Student: A loop tryptophan stands out in the binding site of our target, a bacterial lipocalin. How does the minibinder meet it?

Target: MDGTVQSVNLEKFSGKWYSLSSIPTGFDNNWRETTQTYRINSKGYIDILTTYRRIKDRIQQSSTAKGFIVRGTNNAAWKIQFVWPFKSDYWIIELADDYSYAVVGHPKKKWLFILSRRPFLEPKLFQDIIRRCKDKGYNTDRLVSQDHEPENSQQRIDPTL

Starting binder: QLSESNMSPELLEKLEVVVKFIRNHKSTWRGLTKFNLRMVFFALDMDPRDIDLMVAMLEKRLR

Predicted starting complex, target first:
């Protein structure tokens, strides 16, 4: 499959990913603290849980989708479905050997998500990822970054608790 | 209204496809949210900058 990684181990790819930067899709404008969680379903598709907050909201919101693996792509290309029967292509175009970060993109370069297991990436690594995405034809000038609460550096106290 | 007269043929064609599909499958699509409507256009390879217009036009057609 041109434009994807050669293969993806779905068990290693499963779990939570922080969305650190994206070319917006039109539905995620003004989202912050966005995560995507993938879980292999016993029926052979991927359960996708997206969580996010809108800029004004304190309450985490969520949405679900199904990911269907495209046969013959070694798990590197999916069709995702939020609303039956409409499916979107969902390509894993970069993946760290240790699964610490991944990049998911549209085959026609219309959107892009830079994902990390941690709520941040080292700045040099992040810039290298962006440069490679630009070299692949993504319009990285349109990337919008999201801040996430650091796991180890700061406590956040919700004043309504 | 005037937004439809300014739409490209490609955008208008996608709008017509979605309108026709929803009308033919009303029981499946009852209670759709704006988020779900955005996901439909996301799945149709819509330019992200057009999605809010398309959702508004779709809601108008379905009233």
């Amino acid at each position: 499959m041109d434009g994807t990684v050669q293969s993806v181990n779905l068990e290693k790819f499963s779990g939570k990913w922080y969305s650190l930067s994206s070319i917006p899709t039109g539905f995620d404008n003004n989202w912050r603290e966005t995560t995507q969680t993938y879980r292999i379903n016993s029926k052979g598709y991927i359960d996708i849980l997206t969580t996010y907050r809108r800029i004004k909201d304190r309450i985490q919101q969520s949405s679900t989708a199904k990911g269907f693996i495209v046969r013959g792509t070694n798990n590197a290309a999916w069709k995702i479905q939020f609303v039956w029967p409409f499916k979107s292509d969902y390509w894993i175009i970069e993946l760290a050997d240790d699964y610490s970060y991944a990049v998911v993109g549209h085959p026609k370069k219309k959107w892009l998500f830079i994902l990390s297991r941690r709520p941040f990436l080292e700045p040099k690594l992040f810039q290298d990822i962006i440069r490679r995405c630009k070299d692949k034809g993504y319009n990285t000038d349109r990337l919008v970054s999201q801040d996430h609460e650091p796991e180890n550096s700061q406590q956040r106290i919700d004043p309504t608790l | 209204q005037l937004s439809e007269s300014n739409m490209s043929p490609e955008l208008l064609e996608k709008l017509e496809v979605v309108v026709k599909f929803i009308r033919n499958h009303k029981s499946t699509w009852r209670g759709l949210t704006k988020f779900n409507l955005r996901m439909v256009f996301f799945a149709l390879d819509m330019d992200p900058r057009d999605i809010d217009l398309m959702v508004a036009m779709l809601e108008k057609r379905l009233r």

Tutor: That is target Trp84, touched by binder Phe21, His25 and Thr28. The binder's third helix covers target Phe27, Phe82, Val83 and Phe86, while binder Asp45 hydrogen-bonds to target His106 and Lys110. All structures and outcomes here are computed, not measured.

Student: With the starting binder as the current lead, is Phe21→Lys + Asp45→Glu a downgrade?

Tutor: No, essentially a lateral move in the prediction. Lys21 loses target Trp84 but keeps Pro85 and Phe86. Glu45, still acidic, retains the hydrogen bond to target His106 and forms a salt bridge with Lys110.

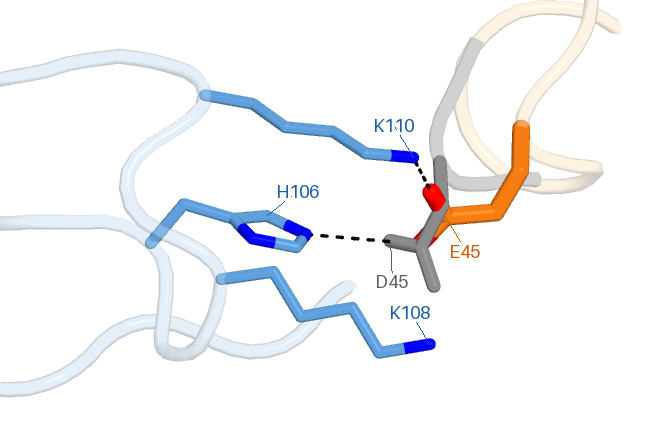
Asp45→Glu, with the old side chain gray, the new one orange, and target His106, Lys108 and Lys110 blue. Throughout, dashed lines are the polar contacts of just the one model drawn; the text follows the consensus of the predictions, so the two can differ.

Student: Does Met39→Gly + Leu44→Tyr strengthen, weaken or preserve binding?

Tutor: Weakens it, by this estimate, and no reliable placement emerges. Glycine removes the side chain lying against target Phe27 and Phe82, while tyrosine adds bulk beside Phe86. Either could be responsible.

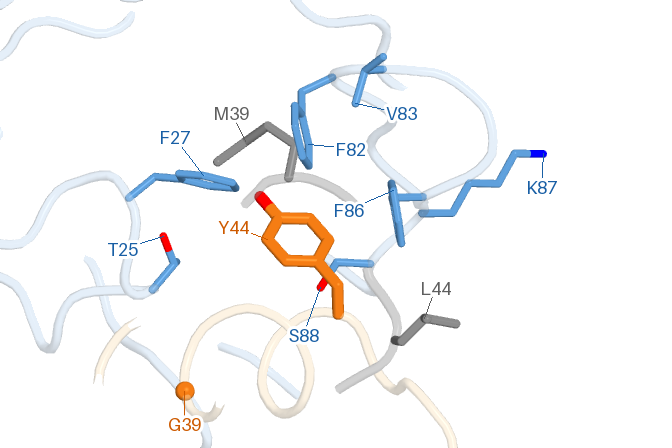
Met39→Gly + Leu44→Tyr near target Phe27, Phe82 and Phe86.

Student: After Leu32→Lys + Val40→Arg, does the binder attach better?

Tutor: No, it is predicted to attach less well, in an uncertain position. Binder Val40 normally rests on target Val83 and Phe86, and Leu32 grazes Val83. Two charges may suit that greasy patch poorly.

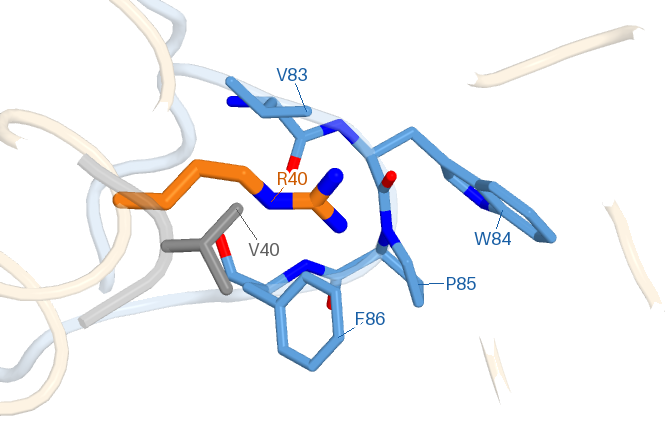
Val40→Arg, overlaid on the earlier design's pose, near target Val83 and Phe86.

Student: Your verdict on Phe21→Leu + Asp45→Thr: help, hindrance or neither?

Tutor: A large predicted hindrance, with no dependable pose. Leucine removes the ring facing target Trp84, Pro85 and Phe86; threonine removes the acid beside His106 and Lys110. Since the Lys21 variant manages without that ring, I suspect the lost acid.

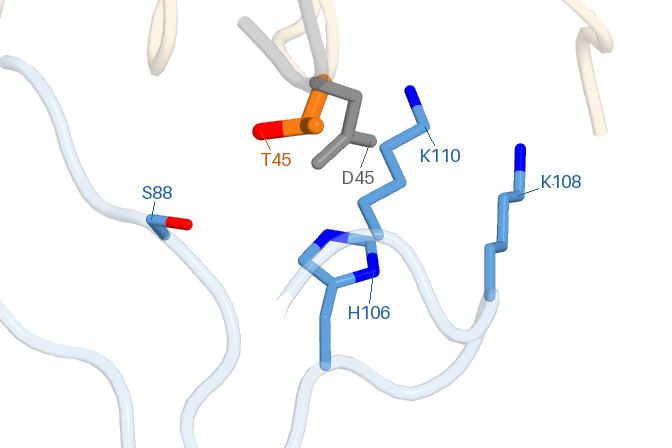
Asp45→Thr beside target His106, Lys108 and Lys110.

Student: Should Ala43→Gln + Pro48→Lys count as a downgrade?

Tutor: No, the modelled result is about level. Gln43 hydrogen-bonds to the target backbone at Phe82, Val83 and Phe86, and position 48 shifts from target Thr25 to Gly26. Packing on target Ser63 and Ser88 disappears, perhaps offsetting the new bonds.

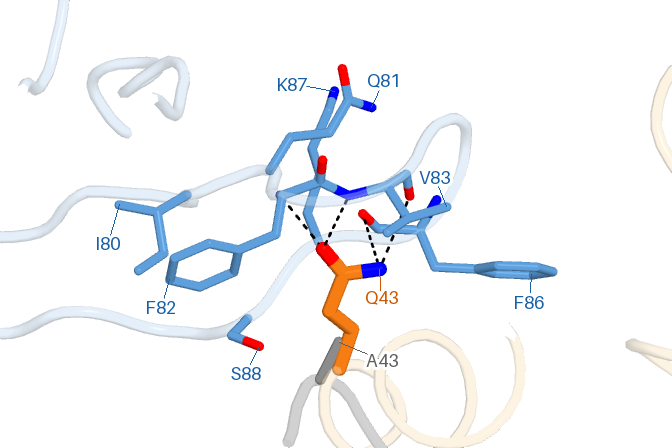
Ala43→Gln among target Phe82, Val83 and Phe86.

Student: What is your estimate for Asn36→Leu + Leu44→Glu?

Tutor: Predicted binding weakens sharply, and the arrangement is unresolved. Asn36 ordinarily touches target Val83, and Leu44 touches target Phe86. A carboxylate is plausibly a poor neighbour for that ring.

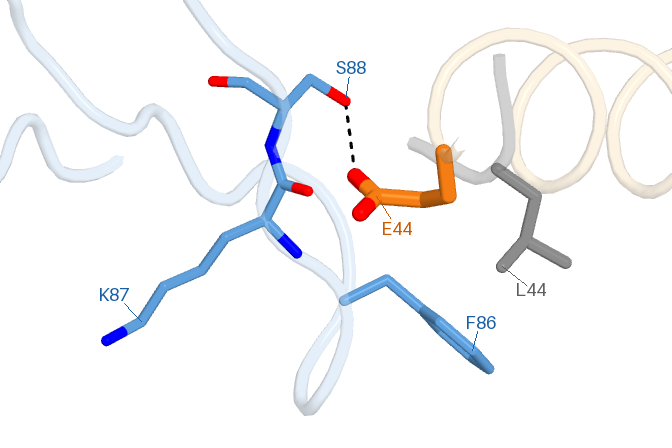
Leu44→Glu near target Phe86, Lys87 and Ser88.

Student: Does Leu44→Lys + Pro48→Ile improve attachment?

Tutor: No, it is expected to attach about as before. Lys44 still lies against target Phe86, probably through its long hydrocarbon stem. Ile48 trades target Thr25 for Gly26 and Phe27.

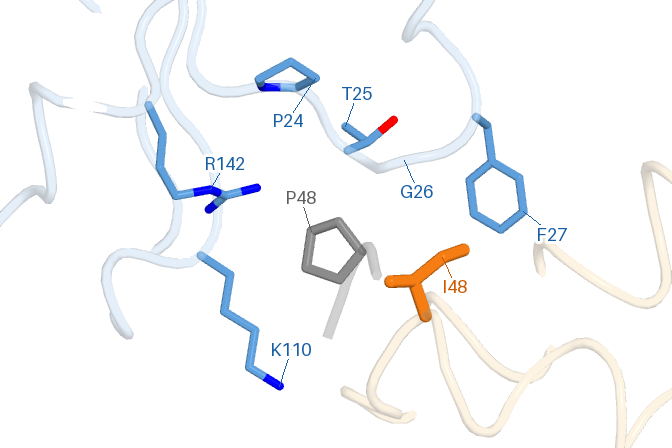
Pro48→Ile beside target Thr25, Gly26 and Phe27.

Student: Is His25→Pro + Ala43→Asn a help or a hindrance?

Tutor: A hindrance in the prediction, which cannot place the binder securely. Proline replaces a ring touching target Trp84 and may distort the binder's loop. Asparagine may fit poorly by target Phe86 and Lys87, although the Gln43 variant tolerates an amide.

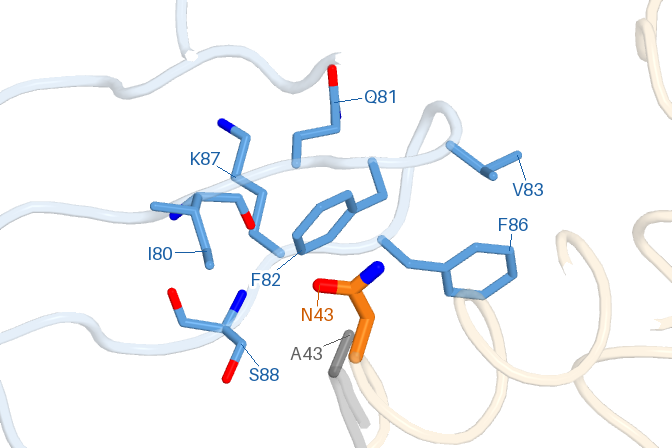
Ala43→Asn near target Phe82, Phe86 and Lys87.

Student: Would Phe35→Trp + Met46→Trp be a downgrade?

Tutor: No, a computed sideways step. Trp35 keeps target Trp31 and gains Phe27, but loses Ser63 and Phe82. Trp46 only brushes target Lys110, so the extra bulk apparently adds little.

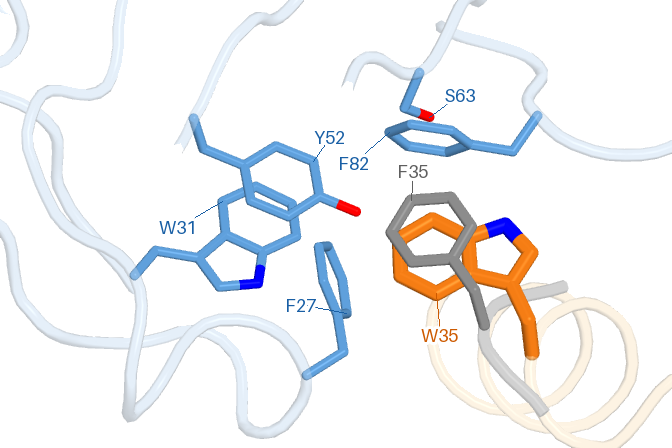
Phe35→Trp among target Phe27, Trp31, Ser63 and Phe82.

Student: Does Phe35→Leu + Ile51→Gly strengthen or weaken binding?

Tutor: Strengthens it greatly, by this estimate, making this the current lead. Leu35 sits on target Phe27 and Trp31, giving up Ser63 and Phe82. Gly51 drops a faint contact with target Thr25, and binder Arg38 gains target Gly26. Trp35 has the same partners as leucine, so contacts alone don't explain the gain; a smaller hydrophobe may fit better.

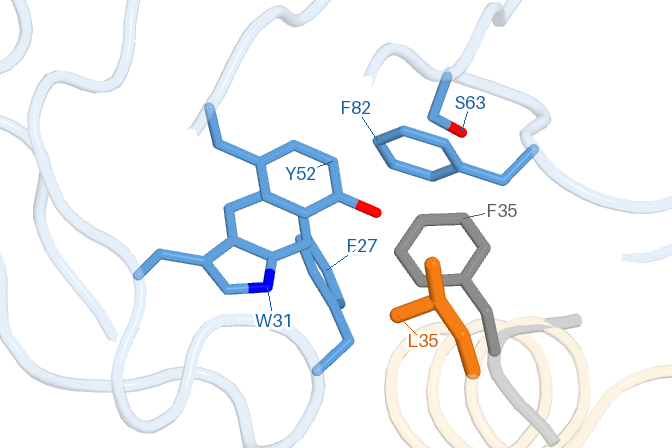
Phe35→Leu among target Phe27, Trp31, Ser63 and Phe82.

Student: With Phe21→Glu + Met39→Ile, does it attach better than that lead?

Tutor: No, far less well in the model, without a trustworthy pose. Glutamate brings charge to the hydrophobic target stretch from Trp84 to Phe86, and isoleucine brings branching beside Phe27 and Phe82. Either might disrupt packing.

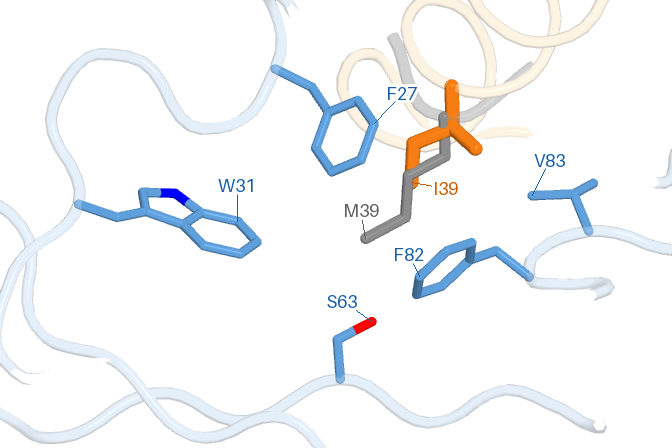
Met39→Ile near target Phe27, Phe82 and Val83.

Student: And your verdict on Met39→Ile + Pro48→Leu?

Tutor: A major predicted hindrance. Ile39 keeps target Phe27 and Phe82 and even adds Val83. Leu48 moves from target Thr25 to Gly26, which binder Arg38 loses. These modest changes don't readily explain the drop.

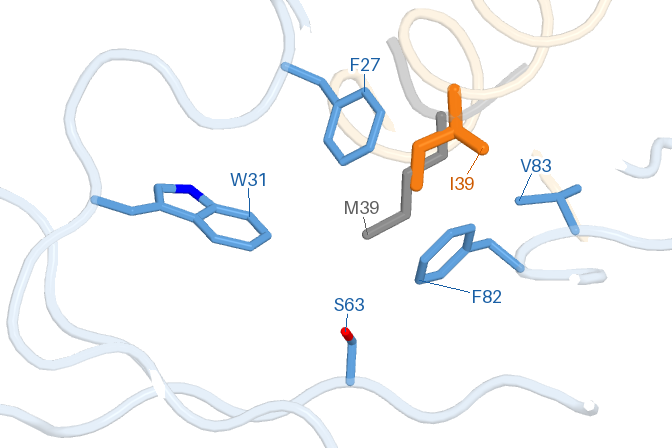
Met39→Ile with target Phe27, Ser63, Phe82 and Val83.

Student: Is Leu44→Tyr + Asp45→Gln a downgrade?

Tutor: Yes, a steep one as modelled, with the docking left uncertain. Tyrosine may crowd target Phe86, while glutamine removes the negative charge beside target His106 and Lys110.

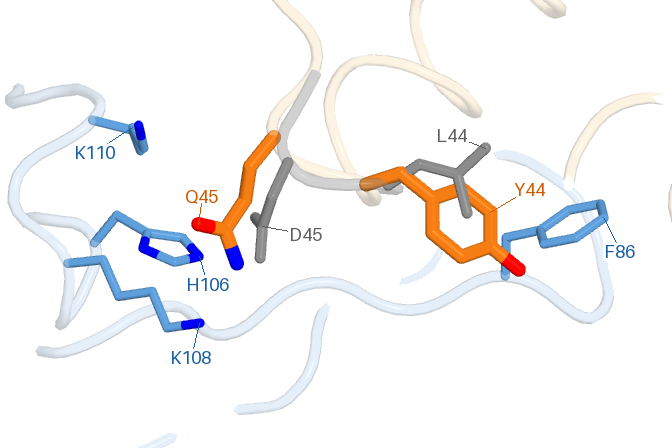
Leu44→Tyr + Asp45→Gln near target Phe86, His106 and Lys110.

Student: How do you estimate Leu35→Ala + Val40→Tyr affects binding?

Tutor: It is predicted to weaken greatly, and no convincing complex emerges. Alanine may be too short to cover target Phe27 and Trp31, and tyrosine too large for valine's place against Val83 and Phe86.

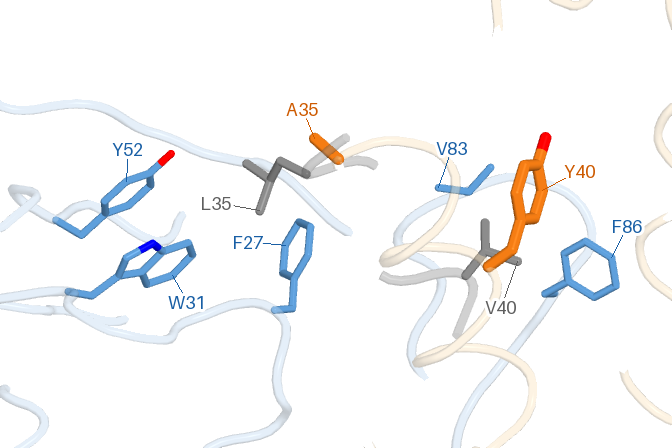
Leu35→Ala + Val40→Tyr near target Phe27, Trp31, Val83 and Phe86.

Student: Is attachment better after Asn36→Gln + Met39→Ala?

Tutor: No, computed attachment is poorer. Gln36 preserves the contact with target Val83, but Ala39 keeps only target Phe82 and loses Phe27. Position 39 seems to need length to span both rings.

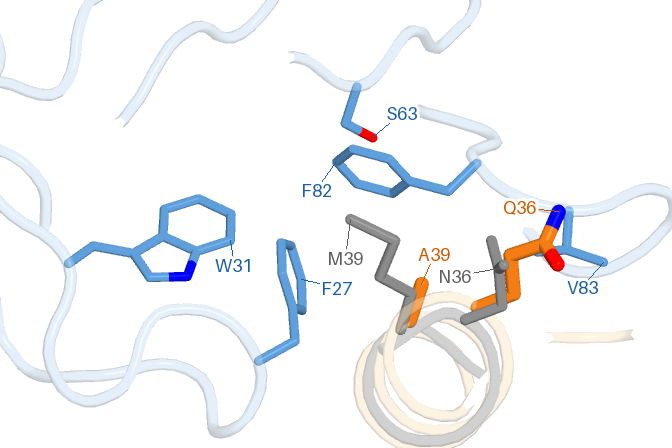
Asn36→Gln + Met39→Ala beside target Phe27, Phe82 and Val83.

Student: Does Met39→Gln + Ala43→Ser help, hinder or do neither?

Tutor: It helps predicted binding and becomes the current lead. Gln39 spans target Phe27 and Phe82 as methionine does, and its amide adds a hydrogen bond to Ser63. Ser43 keeps target Phe86 but loses Lys87, while binder Leu32 settles onto target Val83. The new bond is a plausible cause, though neither substitution is isolated.

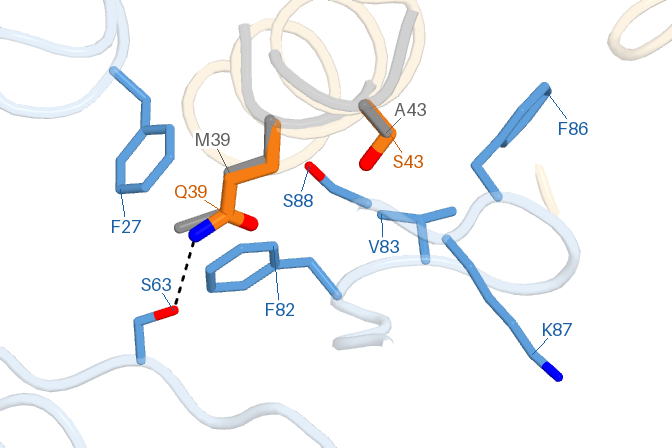
Met39→Gln + Ala43→Ser among target Phe27, Ser63, Phe82 and Phe86.

Student: Should I consider Leu35→Phe + Leu44→Tyr a downgrade from there?

Tutor: Yes, a large predicted downgrade. Phe35 adds target Ser63 and Tyr44 keeps target Phe86, but binder Leu32 and Asn36 both lose target Val83. The bigger rings may shift the helix.

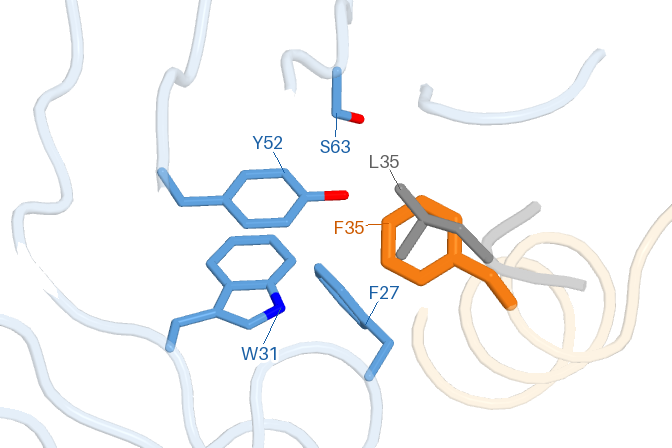
Leu35→Phe beside target Phe27, Trp31 and Ser63.

Student: Does Leu35→Phe + Phe42→Thr strengthen, weaken or preserve binding?

Tutor: Weakens it severely, by this estimate. In the current lead, Phe42 nestles among target Thr25, Phe27, Ile80, Phe82, Ser88 and Trp111. Thr42 manages only Phe27 and a hydrogen bond to the Thr25 backbone, probably a poor exchange. Phe35, again reaching target Ser63, may share the blame.

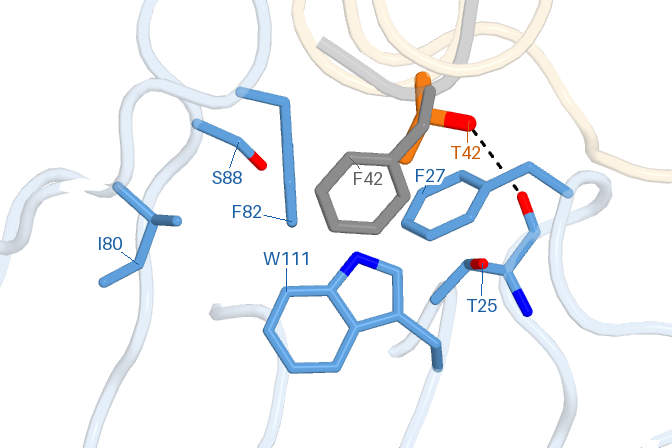
Phe42→Thr among target Thr25, Phe27, Ile80, Phe82 and Trp111.

Student: After Thr28→Ile + Gly51→Ile, does the binder attach better?

Tutor: Yes, it is predicted to attach better, and both substitutions are kept. Neither old residue has a steady contact at this stage, whereas Ile28 lies on target Trp84 and Ile51 on target Gly26. Binder Asp45 also gains salt bridges to target Lys108 and Lys110. Hydrophobic cover and charge pairing may both contribute.

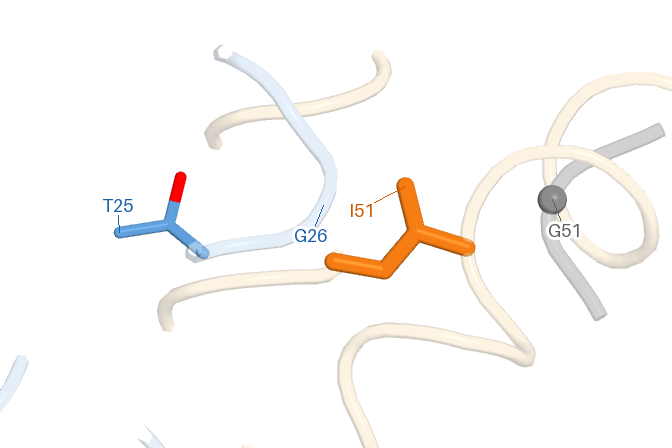
Gly51→Ile near target Thr25 and Gly26.

Student: Which design comes out best overall?

Tutor: That one, with predicted binding far better than the start and a confidently modelled interface. It carries Thr28→Ile + Phe35→Leu + Met39→Gln + Ala43→Ser, with position 51 back to isoleucine.

Final binder: QLSESNMSPELLEKLEVVVKFIRNHKSIWRGLTKLNLRQVFFSLDMDPRDIDLMVAMLEKRLR

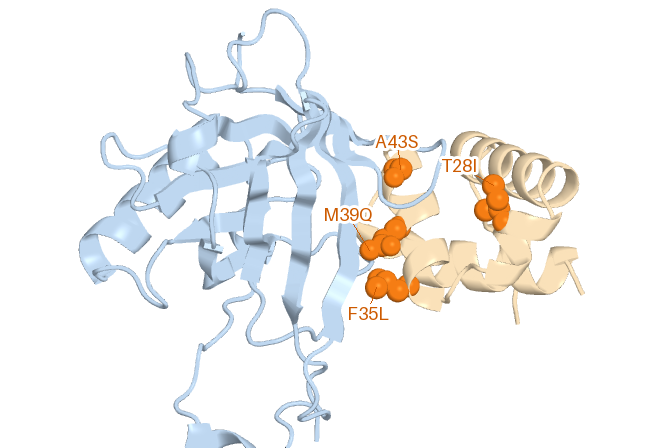
The final complex, target pale blue and binder pale orange, with side chains that differ from the start as orange spheres.

Student: So what does this target want from a binder?

Tutor: Because the substitutions come in pairs, individual preferences are inferences. The predictions favor well-fitted cover for the target's aromatic patch: binder Phe42 in the pocket by target Trp111, a medium-sized Leu35 against target Phe27 and Trp31, and a long, unbranched residue at 39, with glutamine also bonding to target Ser63. They favor hydrophobic Ile28, Val40 and Leu44 along the target's Trp84 loop, and an acid at 45 facing target His106, Lys108 and Lys110. Binder positions 21, 43 and 48 tolerate some variety.

They disfavor shrinking binder Phe42, shortening or branching 39, putting alanine at 35 or returning it to phenylalanine, enlarging 40, placing tyrosine or glutamate at 44, and neutralizing 45.